Mutations in a minibinder against orotidine 5'-phosphate decarboxylase

Target, orotidine 5'-phosphate decarboxylase from Bacillota: MMKDLPIIALDFESKEKVNQFLDLFDESLFVKVGMELFYQEGPQLINEIKERGHDVFLDLKLHDIPNTVGKAMEGLAKLNVDLVNVHAAGGVKMMSEAIKGLRKHNQHTKIIAVTQLTSTTEDMYDTNKIYKPRLKRPF

Starting binder: QKNRITVFIEIRADDDNDEETLKEAVKWFKEIKKEGKRVEPRFILTAGDPENFKKFFKRLKSLLK

Predicted starting complex, target first:
């Protein structure tokens, strides 16, 4: 089952680089396509990756008002991807519309919600507190 | 009905001198998977050099058996 394979993030700047990377493998992979690559190369890249026999996680982390996310998911449902996502911070109504939109044309693509588990704000606070005893104005 | 949480474990695949870190990440992965709970772990690997990635990917798959 492809569900347990490590996902390979295709953090490349072009379809050519993606293809050069994928040419090194003769097995089915589970790959991730993010916003930068998707906005640059579009659905055609997804189709080409699927034609090679790979599973695709289209990692766009949709986060907008519910109607917009639902319509976007309806559009994404027409791609042959295996996994999509939204931000959980968008709320229950947004996530419900995402599922509804996805299921209008597609019963097999899985959907997940991403939670904010990191504390990048805390890292900024820790940096500001690093020099507590004699805090000069280094910035 | 089954509220499943996927926990992504991100690893840069071009760090060969992190063997100890990789083994610990795999141990954590197996502990979560063994629980059989609503939480499912998944690795995400970011590739740098393609040849180093192939070696790393093969090693990770071996550790996950």
């Amino acid at each position: 089952m492809m569900k347990d394979l490590p996902i390979i993030a295709l953090d490349f700047e072009s379809k050519e680089k993606v293809n050069q990377f994928l040419d090194l493998f003769d097995e089915s992979l589970f790959v991730k396509v993010g916003m930068e690559l998707f906005y640059q190369e579009g659905p055609q890249l997804i189709n080409e990756i699927k034609e090679r026999g790979h599973d695709v996680f289209l990692d766009l982390k949709l986060h907008d008002i519910p109607n917009t996310v639902g319509k976007a998911m309806e559009g994404l449902a027409k791609l042959n991807v295996d996994l999509v996502n939204v931000h959980a911070a968008g709320g229950v109504k947004m996530m419900s519309e995402a599922i509804k939109g996805l299921r209008k044309h597609n019963q097999h693509t899985k959907i997940i919600a991403v939670t904010q588990l990191t504390s990048t704000t805390e890292d900024m606070y820790d940096t500001n507190k690093i020099y507590k005893p004699r805090l000069k104005r280094p910035f | 009905q089954k509220n499943r949480i996927t926990v992504f474990i991100e690893i840069r695949a071009d760090d060969d001198n992190d063997e100890e870190t990789l083994k610990e990440a795999v141990k954590w992965f197996k502990e979560i998977k063994k629980e059989g709970k609503r939480v499912e772990p998944r690795f995400i690997l970011t590739a740098g050099d393609p040849e180093n990635f192939k070696k790393f990917f093969k090693r990770l798959k071996s550790l996950l058996k």

All structures and changes in binding described here are computed predictions, not measurements.

1. R42K is made in the starting binder, the first template (the best design so far). Binder Arg42 hydrogen-bonds to the backbone of target Met2, Lys3 and Leu5 and lies against Lys3, Ile7 and Phe30. The variant is predicted to bind about as tightly as the template, which is retained. Lys42 keeps only the bond to Lys3, suggesting that arginine's other contacts add little.

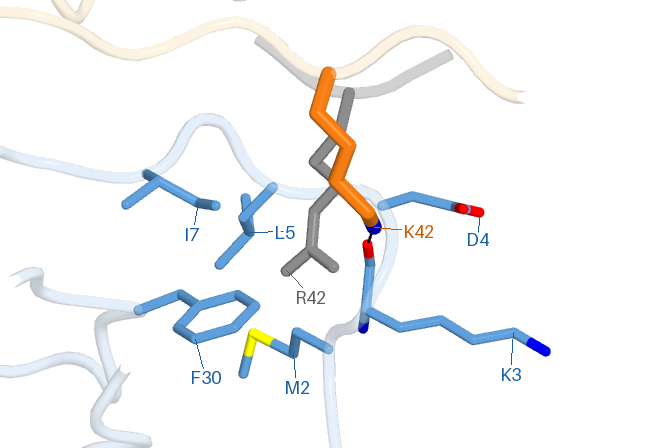
R42K near target Met2, Lys3 and Leu5, with the old side chain gray, the new one orange and target residues blue. Dashes in these pictures mark polar contacts in a single prediction; the discussion ignores those that don't recur across predictions.

2. L45E replaces a leucine in the binder's second strand that touches target Pro6 and forms backbone hydrogen bonds with Ile7 and Ala9. The variant is dropped, as its predicted binding is far worse. It cannot be placed reliably on the target, possibly because a charged group suits the nonpolar surface at Pro6 poorly.

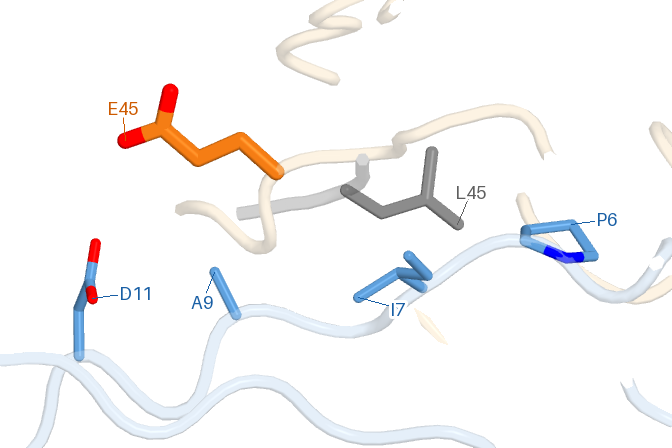
L45E overlaid on the template's pose, with target Pro6, Ile7 and Ala9.

3. F43Y+F57A alters binder Phe43, which touches target Pro6 and pairs with the Ile7 backbone, and binder Phe57, which rests on target Pro6, Ile8, Phe25 and Leu29. With these mutations, predicted affinity falls, and neither is kept. No dependable model of the complex emerges. Removing the ring from that hydrophobic patch is a plausible cause, but the two effects cannot be separated.

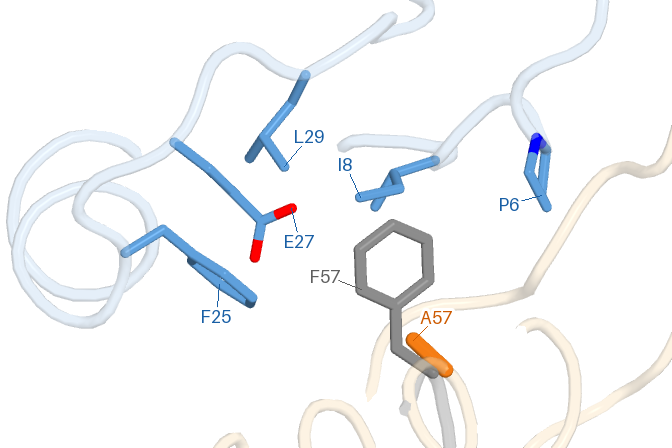
F57A overlaid on the template's pose, with target Pro6, Ile8, Phe25 and Leu29.

4. I44L changes a second-strand residue that contacts target Ile7 and Lys32. Carrying it, the binder is expected to bind more strongly and becomes the template. Leu44 has the same partners, but the binder shifts, separating its Phe8, Pro50 and Leu60 from target Phe57, Leu24 and Pro6, respectively. Leucine's branching may fit better, although the contacts do not explain the gain.

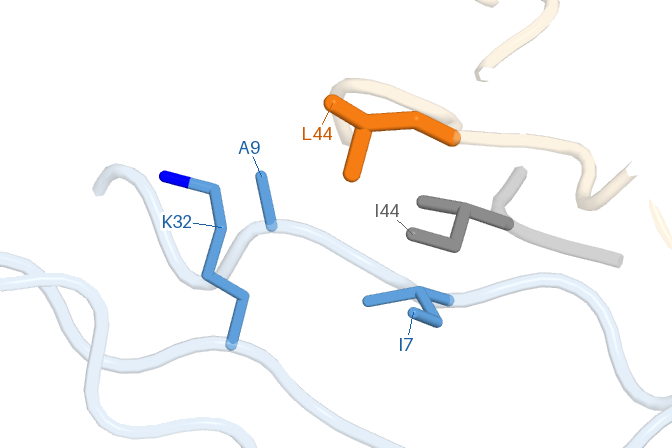
I44L with target Ile7, Ala9 and Lys32.

5. F8M+E51Y changes first-strand Phe8, which lies against target Ile7, Ile112 and Ile130, and second-helix Glu51, which grazes target Leu24. The design performs worse than the template in the prediction and is set aside. Met8 gains a backbone hydrogen bond with target Tyr131 but loses Ile112, while Tyr51 makes no lasting contact. A ring may cover the isoleucines better, though either mutation could be responsible.

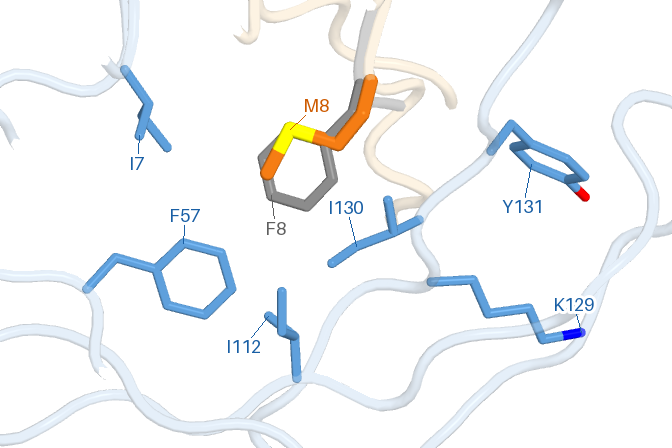
F8M with target Ile7, Ile112, Ile130 and Tyr131.

6. Here L45I is examined, at the leucine that meets target Pro6 and pairs with Ile7 and Ala9. Computed binding is diminished, so leucine stays. Ile45 preserves these contacts, but the binder moves and its Phe57 leaves target Phe25. Branching next to the backbone may disturb the fit.

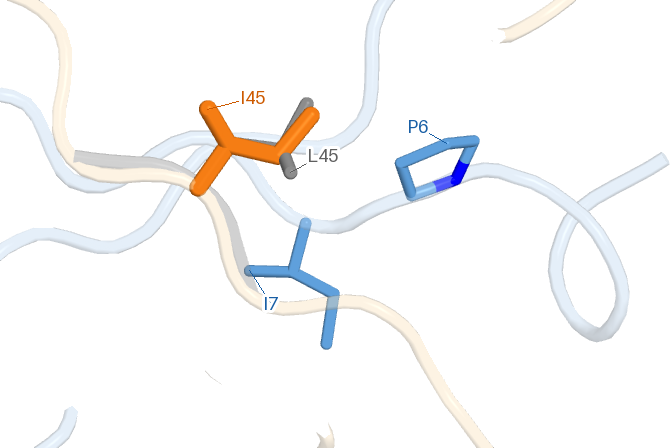
L45I with target Pro6 and Ile7.

7. E10R reverses the charge of a first-strand residue that only brushes target Tyr131. The modelled complex is about as tight as before, and the template is unchanged. Arg10 skims target Asp126, Lys129 and Tyr131, and a shift brings binder Trp28 onto target Pro133 and binder Leu60 onto target Pro6. The position seems too peripheral for charge to matter much.

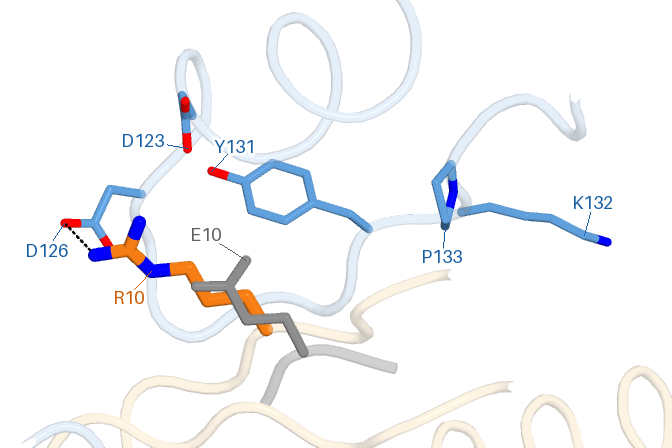
E10R with target Asp126, Tyr131 and Pro133.

8. R42H replaces the arginine that now bonds to the backbone of target Lys3 and Leu5 and rests on Ile7 and Phe30. The variant brings no clear predicted gain or loss and is not adopted. In a shifted complex, His42 touches target Met2 and bonds to the Lys3 backbone. As with lysine, arginine's wider reach appears dispensable.

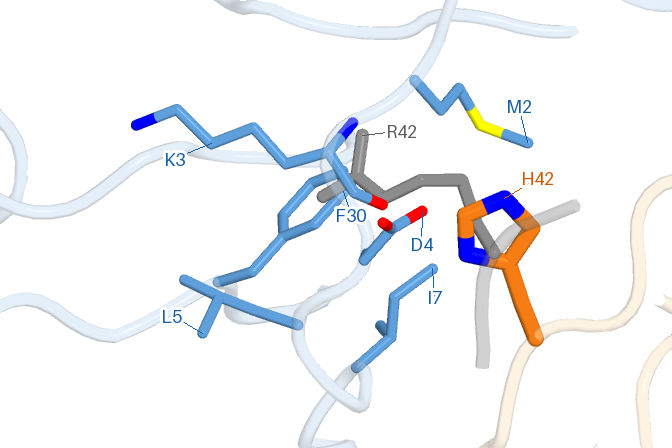
R42H with target Met2, Lys3, Leu5, Ile7 and Phe30.

9. R4K+F57Y changes loop residue Arg4, in marginal contact with target Asn128, and second-helix Phe57, seated on target Pro6, Ile8, Phe25 and Leu29. With this pair, predicted affinity rises, and both mutations enter the template. The binder resettles, with Lys4 grazing target Thr127 and Tyr57 keeping the old partners except Phe25. Tyrosine preserves a ring for the hydrophobic patch, but the contacts do not account for the improvement, and neither mutation can be credited alone.

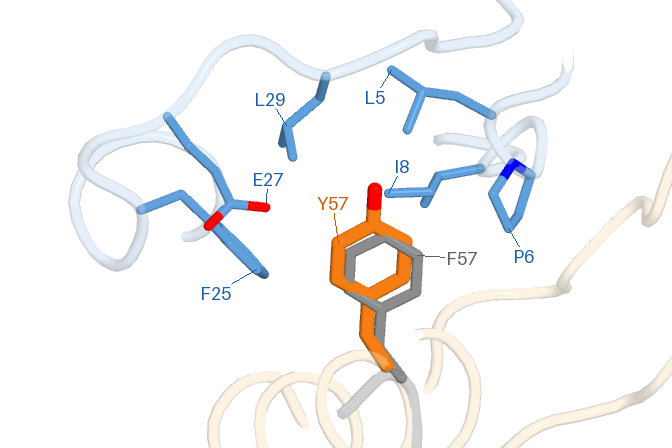
F57Y with target Pro6, Ile8, Phe25 and Leu29.

10. A47S+Y57K alters loop residue Ala47, which bonds to the backbone of target Ala9 and touches Phe12 and Phe21, and binder Tyr57, which covers target Pro6, Ile8 and Leu29. Carrying both, the binder is predicted to be far weaker and is discarded. Its position on the target is uncertain. Both mutations put polar groups against hydrophobic surfaces, so either or both may contribute.

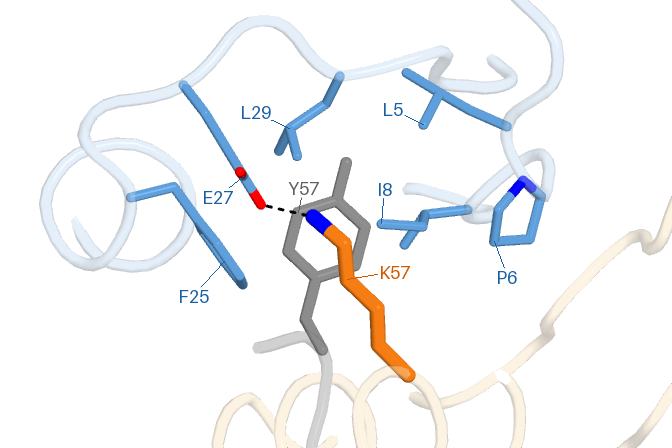
Y57K with target Pro6, Ile8 and Leu29.

11. I5M changes a first-strand residue with no persistent target contact. The variant is computed to perform on par with the template, which stands. Although the binder shifts, Met5 also finds no stable partner, which probably explains why the exchange matters little.

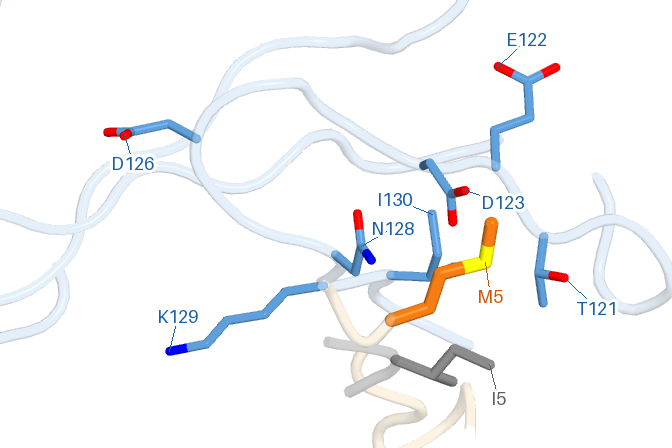
I5M with target Asp126, Asn128, Lys129 and Ile130.

12. The next design carries L45W, at the leucine beside target Pro6 that pairs with Ile7 and Ala9. Predicted binding is greatly diminished, and the mutation is rejected. Trp45 retains the backbone bonds but loses Pro6, while the binder shifts and its Thr46 meets target Asp11. The indole is probably too bulky to sit where leucine does.

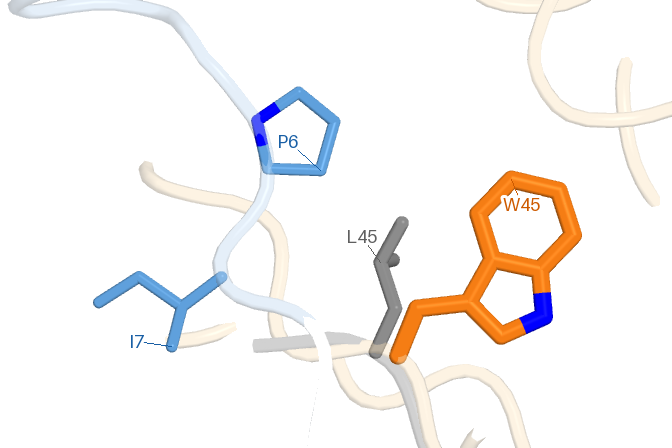
L45W with target Pro6 and Ile7.

13. P50L replaces a second-helix proline that rests on target Phe21. The complex is predicted to be less tight, so proline remains. Leu50 reaches target Phe12 as well as Phe21, and binder Tyr57 gains target Phe25. However, binder Ala47 loses its hydrogen bond to target Ala9 and its contact with Phe12, suggesting that the larger side chain displaces the neighboring loop.

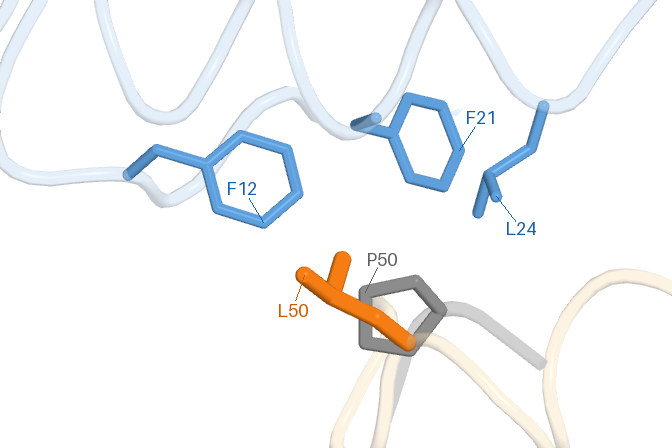
P50L with target Phe12, Phe21 and Leu24.

14. T6I changes a first-strand threonine that lightly touches target Ile112 and Ile130. The variant is kept as the new template, with better predicted binding. The binder repositions, and Ile6 only grazes target Ile112. A nonpolar side chain may suit these surroundings better than a hydroxyl, but so slight a contact leaves the gain largely unexplained.

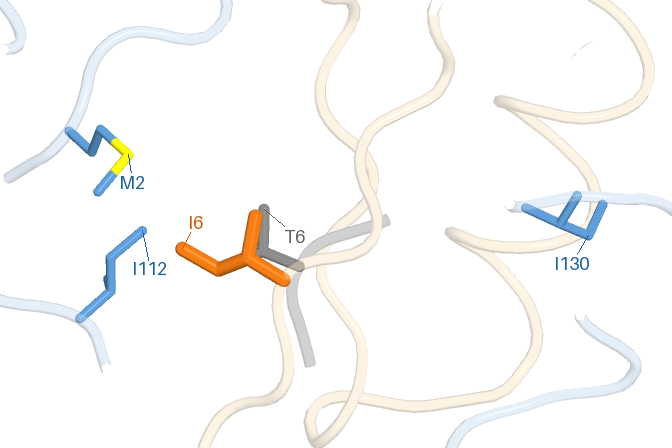
T6I with target Met2, Ile112 and Ile130.

15. I5P replaces the first-strand isoleucine that has no regular partner on the target. With it, modelled affinity falls, and the template keeps isoleucine. Pro5 likewise lacks a partner, and binder Arg42 comes away from target Ile7 and Phe30. Since methionine is tolerated here, the likely cause is distortion of the strand by proline, which restricts the backbone and has no amide hydrogen.

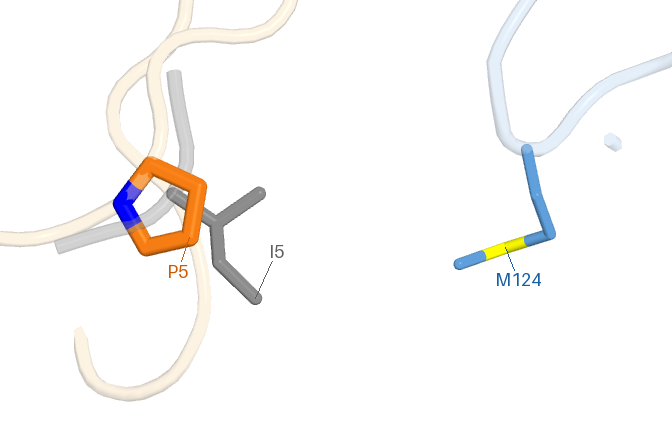
I5P with target Met124.

16. Q1D+L45I changes the binder's terminal Gln1, which has no sustained target contact, and Leu45, which meets target Pro6 and pairs with Ile7 and Ala9. Carrying both, the binder is expected to be far weaker and is not retained. Asp1 stays unengaged and Ile45 keeps leucine's contacts, but in the shifted complex binder Thr46 meets target Asp11 and binder Glu51 leaves target Leu24. L45I probably contributes, given design 6, and the larger loss may reflect Q1D or the changed template.

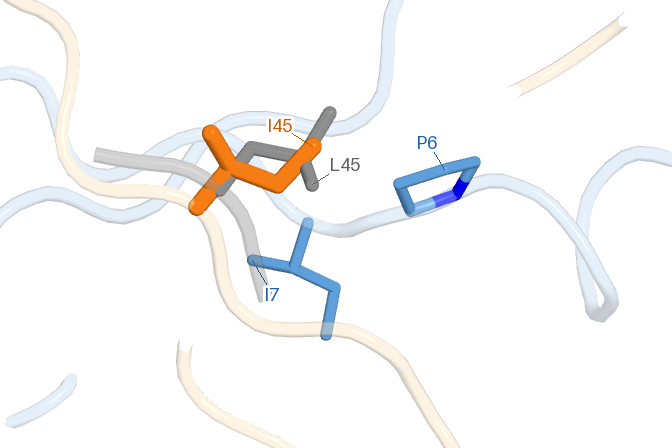
L45I, from Q1D+L45I, with target Pro6 and Ile7.

The best design overall is design 14, which carries R4K+T6I+I44L+F57Y and is predicted to bind far better than the starting binder, through a confidently modelled interface.

Final binder: QKNKIIVFIEIRADDDNDEETLKEAVKWFKEIKKEGKRVEPRFLLTAGDPENFKKFYKRLKSLLK

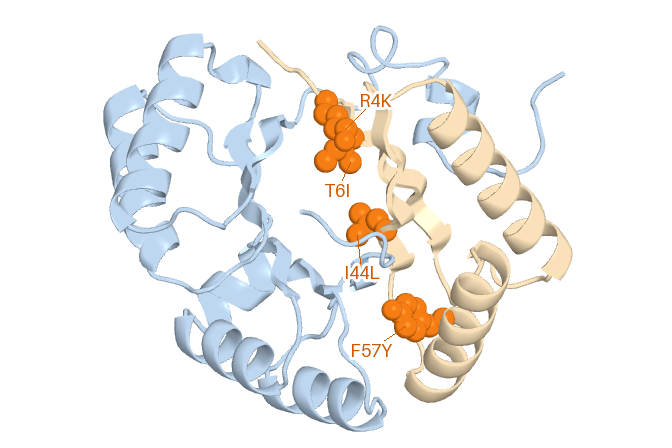
The final complex, with the target pale blue, the binder pale orange and the side chains changed by R4K+T6I+I44L+F57Y as orange spheres.

The predictions favor a binder whose second strand pairs with the backbone of target Ile7 and Ala9 through Phe43 and Leu45, both also resting on target Pro6. Leucine is preferred to isoleucine at binder positions 44 and 45. The target's hydrophobic surface at Pro6, Ile8, Phe21, Phe25 and Leu29 is covered by the rings of binder Phe53 and Tyr57, while compact Ala47 and Pro50 appear to suit the patch at target Phe12 and Phe21. On the binder's first strand, Phe8 meets target Ile112, and isoleucine is favored over threonine at position 6. Binder Lys33 and Lys61 form salt bridges with target Asp4 and Glu27, respectively, though their value is untested.

Lysine or histidine at binder position 42, arginine at 10 and methionine at 5 leave predicted binding about the same. The predictions disfavor glutamate, tryptophan or isoleucine at 45, leucine at 50 and proline at 5. On the weaker evidence of paired mutations, they also argue against removing the ring at 8 or 57 or making position 47 polar.